This nanobody covers a patch of bacterial shikimate kinase where an exposed strand and its neighboring loops lie beside a pair of helices. Acidic side chains dot the patch, with lysines and nonpolar residues mixed in along the helices. Every structure and outcome here comes from computation, not measurement.

The target sequence: MERLVLIGVMCSGKSTVGRLAAERLDWDFVDFDDAIEHDHNQRIADIFRDHGESHFRGLEAKMTAKMAGSRDVVLAPGGGWVTQPALVDQLRPGGLIVWLRVQAEAALERHLRQATVERPLLATDDPLGVVHSVLSERRPLYEVADAVIETDSLTPDEVAAEIVRLMRQHDS

The starting nanobody: QVQLVESGGGLVQVGGSLRLSCVVSGSTFILLNMGWYRQAPGKRREMVADIRNTGREKYAGSVKGRFTISRDNAKKTSYLQMNNVKPEDTGVYYCRLVQGGDYWGQGTQVTVSS

Predicted structure:
Amino acid sequence: MERLVLIGVMCSGKSTVGRLAAERLDWDFVDFDDAIEHDHNQRIADIFRDHGESHFRGLEAKMTAKMAGSRDVVLAPGGGWVTQPALVDQLRPGGLIVWLRVQAEAALERHLRQATVERPLLATDDPLGVVHSVLSERRPLYEVADAVIETDSLTPDEVAAEIVRLMRQHDS
Amino acid sequence: QVQLVESGGGLVQVGGSLRLSCVVSGSTFILLNMGWYRQAPGKRREMVADIRNTGREKYAGSVKGRFTISRDNAKKTSYLQMNNVKPEDTGVYYCRLVQGGDYWGQGTQVTVSS
Repeated sequence: MERLVLIGVMCSGKSTVGRLAAERLDWDFVDFDDAIEHDHNQRIADIFRDHGESHFRGLEAKMTAKMAGSRDVVLAPGGGWVTQPALVDQLRPGGLIVWLRVQAEAALERHLRQATVERPLLATDDPLGVVHSVLSERRPLYEVADAVIETDSLTPDEVAAEIVRLMRQHDS
Repeated sequence: QVQLVESGGGLVQVGGSLRLSCVVSGSTFILLNMGWYRQAPGKRREMVADIRNTGREKYAGSVKGRFTISRDNAKKTSYLQMNNVKPEDTGVYYCRLVQGGDYWGQGTQVTVSS
């Protein structure tokens, strides 16, 4: 395996775990949302407001195409990336797709700890209800993964160690 | 079209210092692994150092402690600081980028004189 793709809902730990896994593998790391924001000099929320969700999904498609055929890299797409199944297919050859699964309560707790991170989807009077809805709706899409890690009782470093173990097993 | 341009090569006295730069141009959004390789006359091209976009550095044993690689992601530039240079450091230094494939610069000559 020459590529690792981490999928999961918001606050599933994709970026933190992805950086730790990349360090263990001696690979590069790309968070798609950070890269899109950097390349456009705009926050995701502003991109949605100024250009719409369909435009943002197009930026995700462009980022995916740029990373197709990449090697020695950990990729962490945003939580909605899996709603575009063709993009998953572009990154699967030579890659391992891992679902970082988290319970809705744990995801919300992690979001609230990150008080400076704004997630427009969770700016409501029932954020736990929103997380449950997103997870339920997207769960079938995340099942395209090659492997699943339950993260609720693991530290980020323990999750990264398990990912590296899975990568080495698929190489044998 | 991704292009790599090295600069900063030249003559340097034994024990001296030199700084190489490599600027990456083209339509690449996020740069992945950047590195420096060298080729002495009659020898194979060898790795000198590389740096992941996470900041993790790797060095050939022959340059460890004397050379430092760094990168500026905003400027799409990598740097190789060469300190305490030795005659065996003489050669053509090539910038490398791993970005879905391998990209190489045209090289810059470093000559260490005694």

Numbering runs sequentially along each chain, with no antibody scheme. At the outset, the binder's CDR1 loop reaches across the strand to the helices, while CDR2 sits by the target's D26, W27 and D28. Each variant is built on the best design so far and compared with it.

## Lysine at 32

The variant with L to K at position 32, in CDR1, looks like a far worse binder in the prediction. The original leucine rests against the target's strand residues D28 and V73. Lysine might seem a good partner for the aspartate, but no reliable pose emerges, perhaps because its charge is poorly accommodated beside the valine.

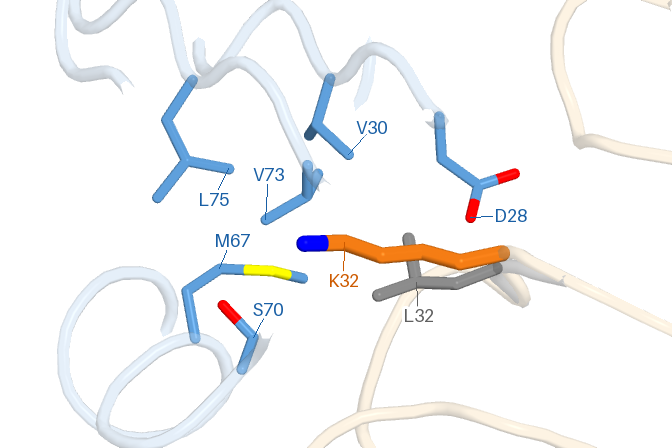
L to K at position 32, overlaid on the earlier pose near target D28 and V73, with the old side chain gray, the new one orange and target residues blue. Here and below, any dashes link polar atoms that lie close in one sampled model; the text counts only contacts that most of the models share.

## Serine at 53

Changing N to S at position 53, in CDR2, is predicted to make the binder stick far less tightly. The asparagine lies against target D28, hydrogen bonds to it through its own backbone, and also bonds to the backbone of target F29. With the shorter serine, the complex cannot be placed with confidence.

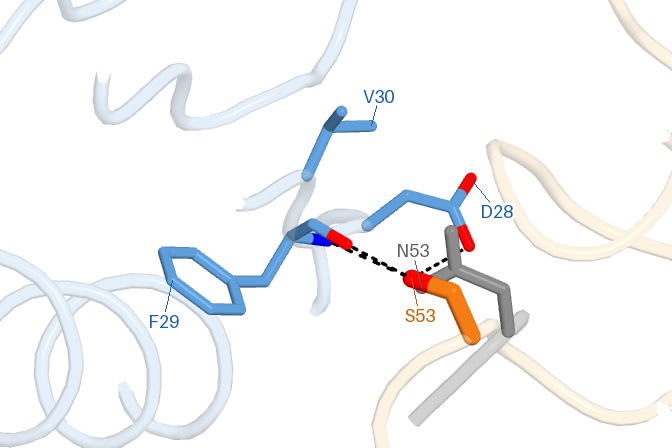
N to S at position 53, with target D28, F29 and V30.

## Aspartate at 53

For N to D at position 53, the predicted outcome is a large loss of affinity. Again there is no dependable pose. Aspartate keeps asparagine's shape but cannot donate a side-chain hydrogen bond, and its negative charge would plausibly repel target D28.

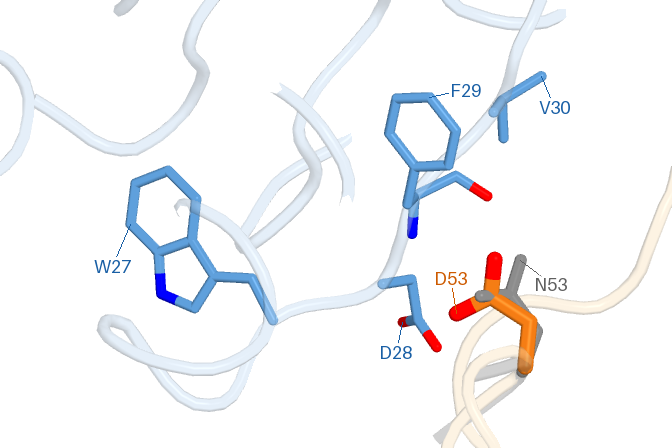
N to D at position 53, overlaid on the earlier pose near target D28 and F29.

## Lysine at 53

With N to K at position 53, recognition of the target is expected to deteriorate sharply. A complementary charge does not yield a trustworthy pose either. Taken together, these substitutions suggest that the strand edge suits asparagine's particular reach and neutral amide.

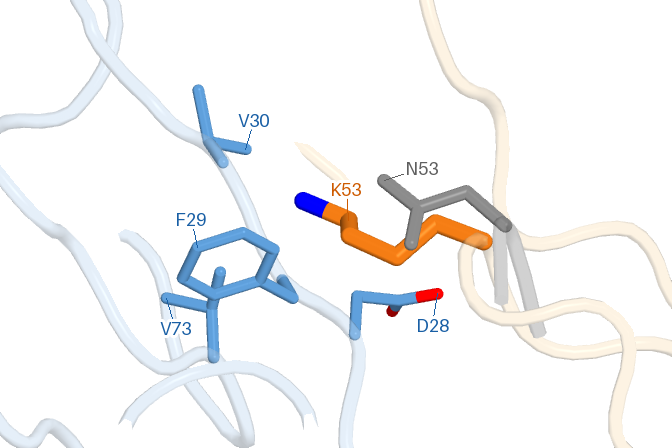
N to K at position 53, overlaid on the earlier pose near target D28, F29 and V30.

## Glutamate at 28

The short version for T to E at position 28, in CDR1, is better predicted binding. Threonine has no consistent contact here, whereas the longer, negatively charged glutamate forms a salt bridge with K62 on a target helix. Next door, binder F29 now leans on that lysine too. E28 is carried forward.

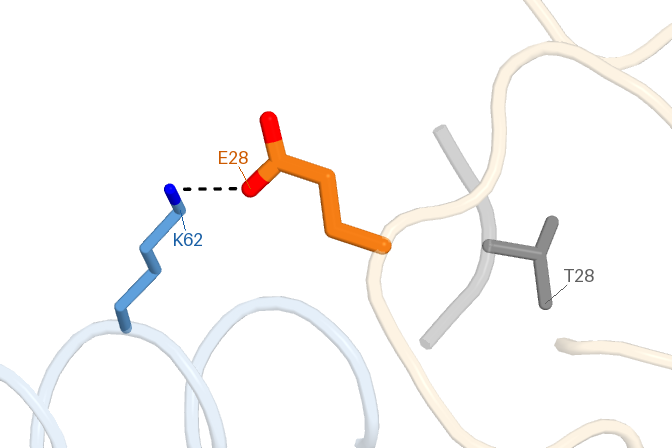
T to E at position 28, with target K62.

## Valine at 32

Substituting L to V at position 32 brings a large decrease in computed binding. The leucine sits against target D28, and with valine the pose becomes uncertain. Since valine is also nonpolar, the position probably needs leucine's length and shape as well as its greasiness.

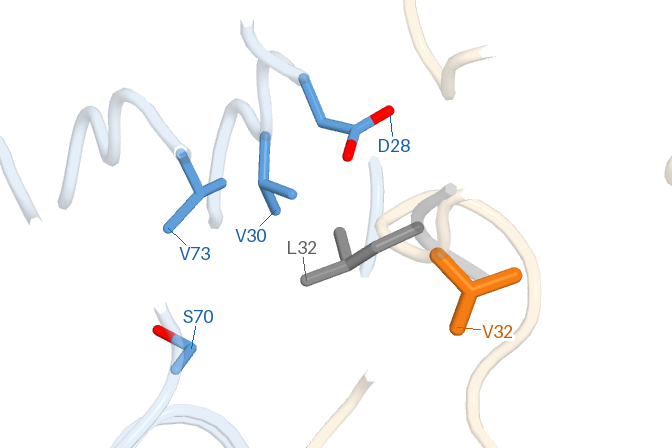
L to V at position 32, overlaid on the earlier pose near target D28 and V73.

## Leucine at 33

The variant with N to L at position 33, in CDR1, is modelled as a better binder. Both residues make the same backbone hydrogen bond to target D28, which binder T54 now touches as well. The contacts say little about why leucine helps, though it may steady the loop. L33 joins E28 in the best design so far.

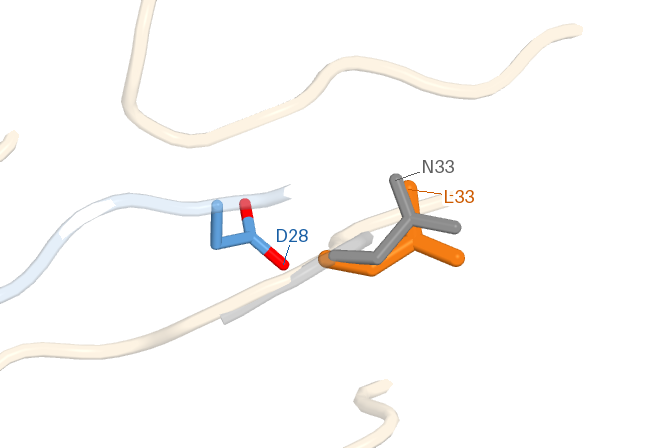
N to L at position 33, with target D28.

## Tyrosine at 54

Going from T to Y at position 54, in CDR2, is predicted to loosen the binder's grip greatly. The ring keeps threonine's contact with target D28 and adds target F29, while binder I30 picks up target M63 and M67. However, binder E28 loses its salt bridge to K62, and binder F29 loses its hold on target D39 and M63. The added bulk seems to shift CDR1 along the helices.

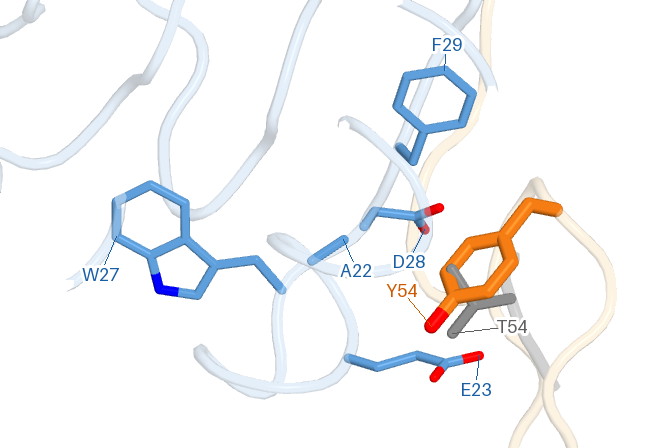
T to Y at position 54, with target W27, D28 and F29.

## Leucine at 29, asparagine at 33

For F to L at position 29 together with L to N at position 33, the predicted outcome is essentially unchanged affinity. In CDR1, the phenylalanine lies against target K62, M63 and K66, with a backbone hydrogen bond to D39. Leucine merely grazes D39, while N33 keeps the backbone bond to target D28.

Binder E28 gains a salt bridge and a backbone bond with target K66, and binder I30 reaches target M63. These may offset the losses, which include binder R56's salt bridge to target D26. Neither substitution is kept.

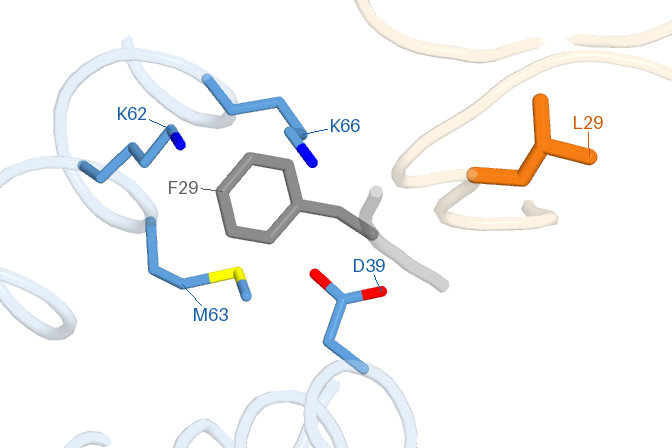
F to L at position 29, with target D39, K62, M63 and K66.

## Phenylalanine at 33, serine at 53

With L to F at position 33 and N to S at position 53, recognition is expected to deteriorate badly. This time serine preserves asparagine's contacts and adds a hydrogen bond to target D28, but F33 only brushes that residue and loses the backbone bond. Binder E28 and F29 also leave target K62, and binder L32 leaves V73. Serine fared poorly alone, so the phenylalanine cannot be singled out.

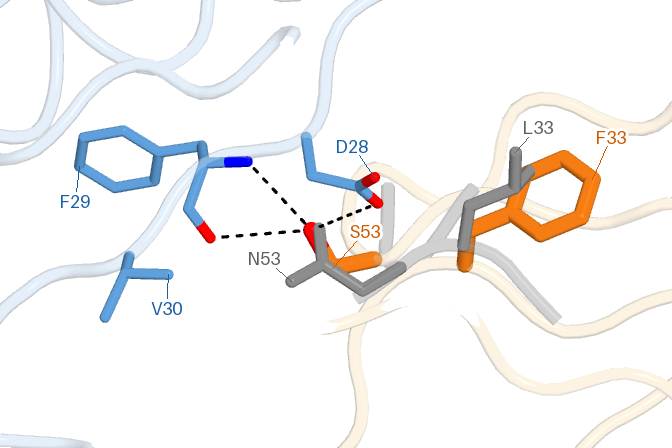
N to S at position 53 and L to F at position 33, with target D28, F29 and V30.

## Tyrosine at 52

In short, R to Y at position 52, in CDR2, means much worse predicted binding. The arginine lies along target W27 and forms salt bridges with D26, D28 and D72. Tyrosine still touches W27 and D28 and hydrogen bonds to D26, but a neutral ring cannot balance this acidic cluster, which probably explains the result. Binder E28's salt bridge to K62 disappears too.

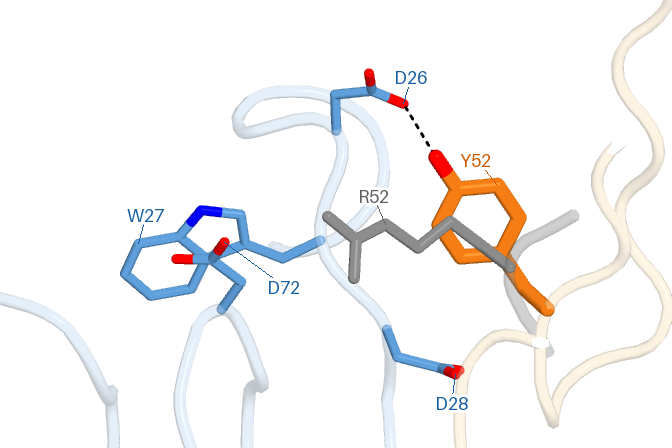
R to Y at position 52, with target D26, W27, D28 and D72.

## Glutamate at 30

Substituting I to E at position 30, in CDR1, leaves computed binding about the same. Isoleucine rests on target V30 and A35, whereas glutamate only skims these and their neighbors. Binder F29 meanwhile settles against target I36 and D39, which may compensate. Isoleucine stays, though its packing appears dispensable.

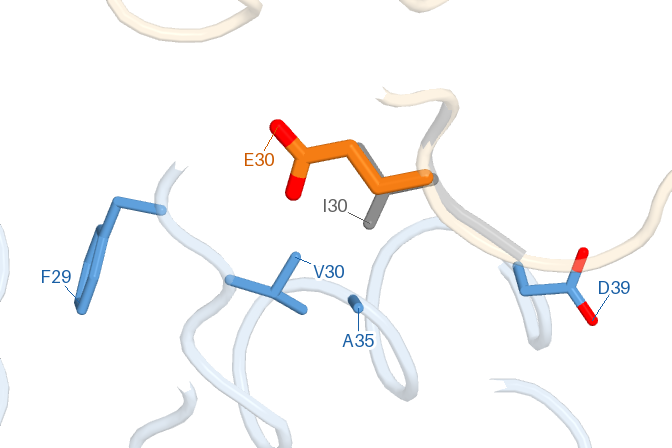
I to E at position 30, with target F29, V30, A35 and D39.

## Serine at 56, glutamate at 101

The variant with R to S at position 56 and G to E at position 101 looks like a better binder in the prediction. In CDR2, serine gives up arginine's salt bridge and hardly reaches target D26. In CDR3, neither glycine nor glutamate makes a lasting target contact.

Binder F29 gains packing against target I36 and D39, but that also happened with glutamate at 30, without a net benefit. The contacts leave the improvement unexplained, and neither substitution can be credited alone. Both are carried forward.

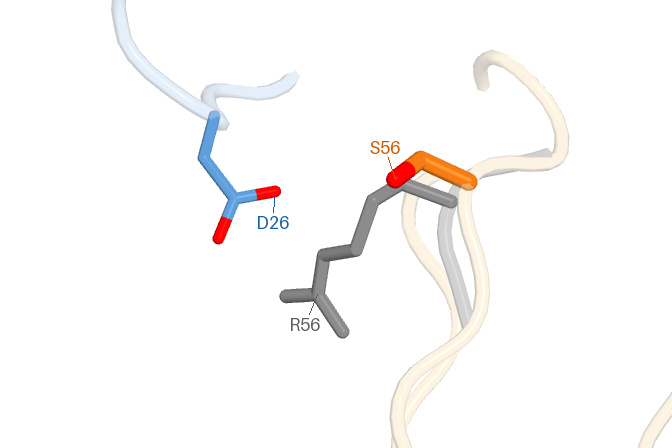
R to S at position 56, with target D26.

## Histidine at 32

Changing L to H at position 32 is predicted to make the binder stick much more weakly. Histidine touches target D28 and V73 just as leucine does, but binder F29 loses target I36 and D39, and binder I30 trades target V30 for A35. A flat, polar ring may seat CDR1 differently even while keeping the same neighbors.

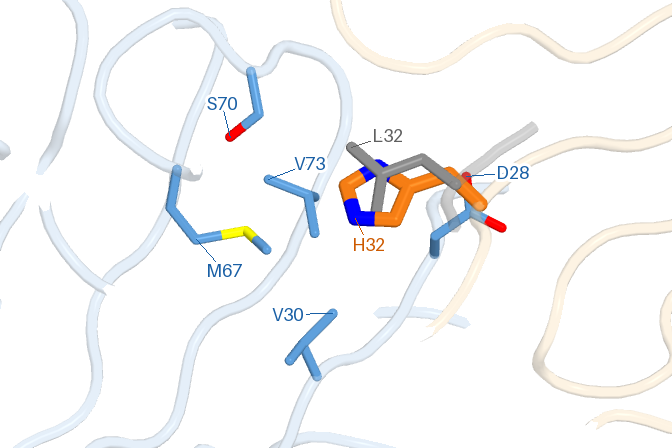
L to H at position 32, with target D28, V30 and V73.

## Leucine at 29

For F to L at position 29, now on its own, the predicted outcome is a loss of affinity. Phenylalanine spans both target helices, touching A35, I36 and D39 on one and K62, M63 and K66 on the other. Leucine retains only K66, and the backbone bond to D39 goes. It appears too small to fill the space.

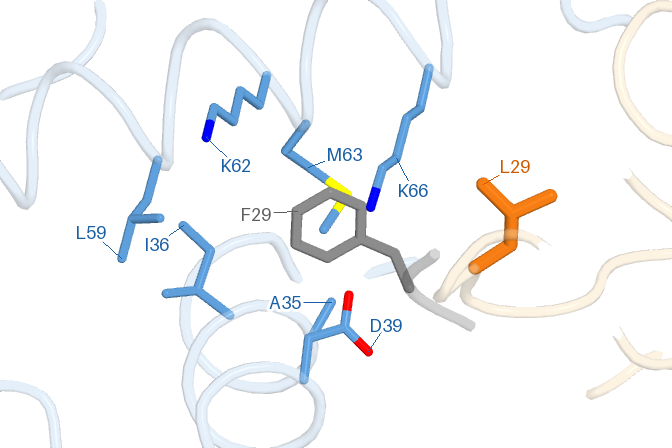
F to L at position 29, with target I36, D39, K62, M63 and K66.

## Glycine at 27

With S to G at position 27, in CDR1, recognition is expected to deteriorate. The serine makes only glancing contact with target K66, and glycine has no stable contact. Yet binder F29 slips away from target I36, D39 and K62. Glycine's flexibility may loosen the loop that presents the ring.

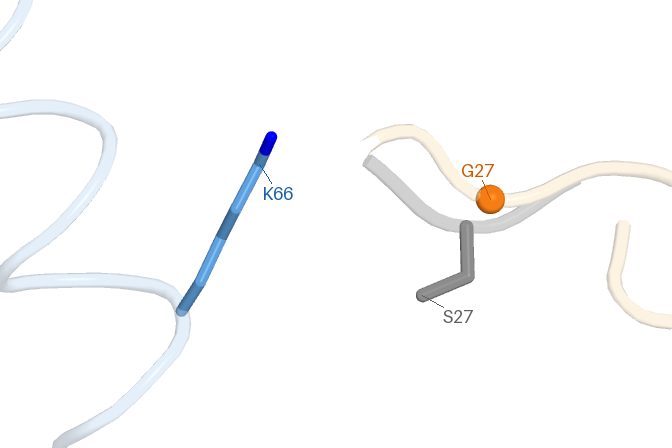
S to G at position 27, with target K66.

## Asparagine at 33

The verdict on L to N at position 33 alone is much worse predicted binding. The backbone bond to target D28 survives, but binder E28 loses its salt bridge to K62 and binder F29 leaves target I36. This fits an indirect role for leucine in positioning CDR1. The same reversal was tolerated alongside leucine at 29 in an earlier design, so context evidently matters.

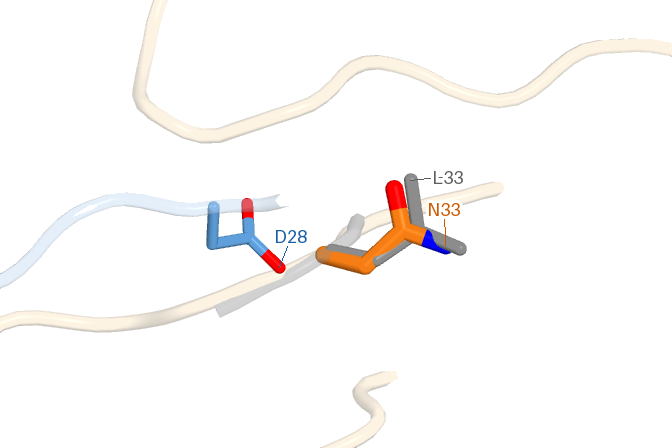
L to N at position 33, with target D28.

## Methionine at 29

Substituting F to M at position 29 gives a decrease in computed binding. Methionine touches target K66 and M67 but abandons the ring's other partners, and binder E28's salt bridge to K62 is lost. A flexible nonpolar chain seems a poor stand-in for a broad, rigid ring.

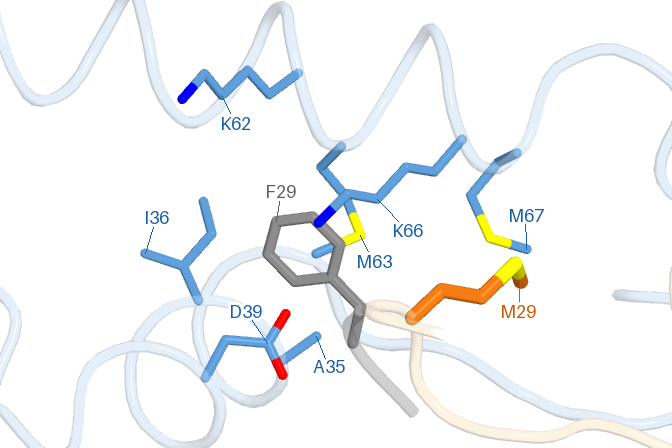
F to M at position 29, with target D39, K62, K66 and M67.

## What this target wants

The best design overall carries T to E at position 28, N to L at position 33, R to S at position 56 and G to E at position 101. It is predicted to bind far better than the starting nanobody, with a confidently modelled interface.

Its sequence: QVQLVESGGGLVQVGGSLRLSCVVSGSEFILLLMGWYRQAPGKRREMVADIRNTGSEKYAGSVKGRFTISRDNAKKTSYLQMNNVKPEDTGVYYCRLVQGEDYWGQGTQVTVSS

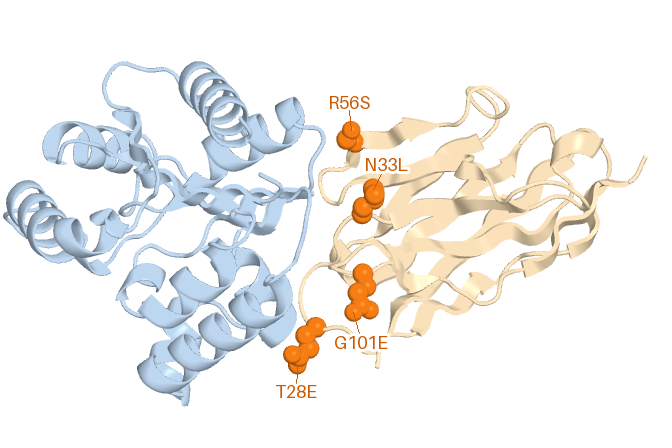
The whole final complex, with the target pale blue, the binder pale orange and the side chains that differ from the start as orange spheres.

At the helices, the predictions favor an acidic binder residue at 28 to pair with target K62, and phenylalanine at 29 to span the gap between them. Along the strand, they favor binder L32 against target V73, L33 with its backbone bonded to target D28, and the neutral amide of N53. The acidic cluster around target D26 and D28 suits binder R52. Binder K58 and framework K76 add salt bridges to target D26 and D39 respectively, though neither was varied.

Position 30 tolerates glutamate, and serine at 56 with glutamate at 101 is favored as a pair. The predictions argue against glycine at 27, smaller or more flexible side chains at 29, shorter or polar ones at 32, charge or serine at 53, and tyrosine at 52 or 54. Above all, they tend to disfavor substitutions that disturb the hold of binder E28 and F29 on the helices, even when the new residue makes good local contacts.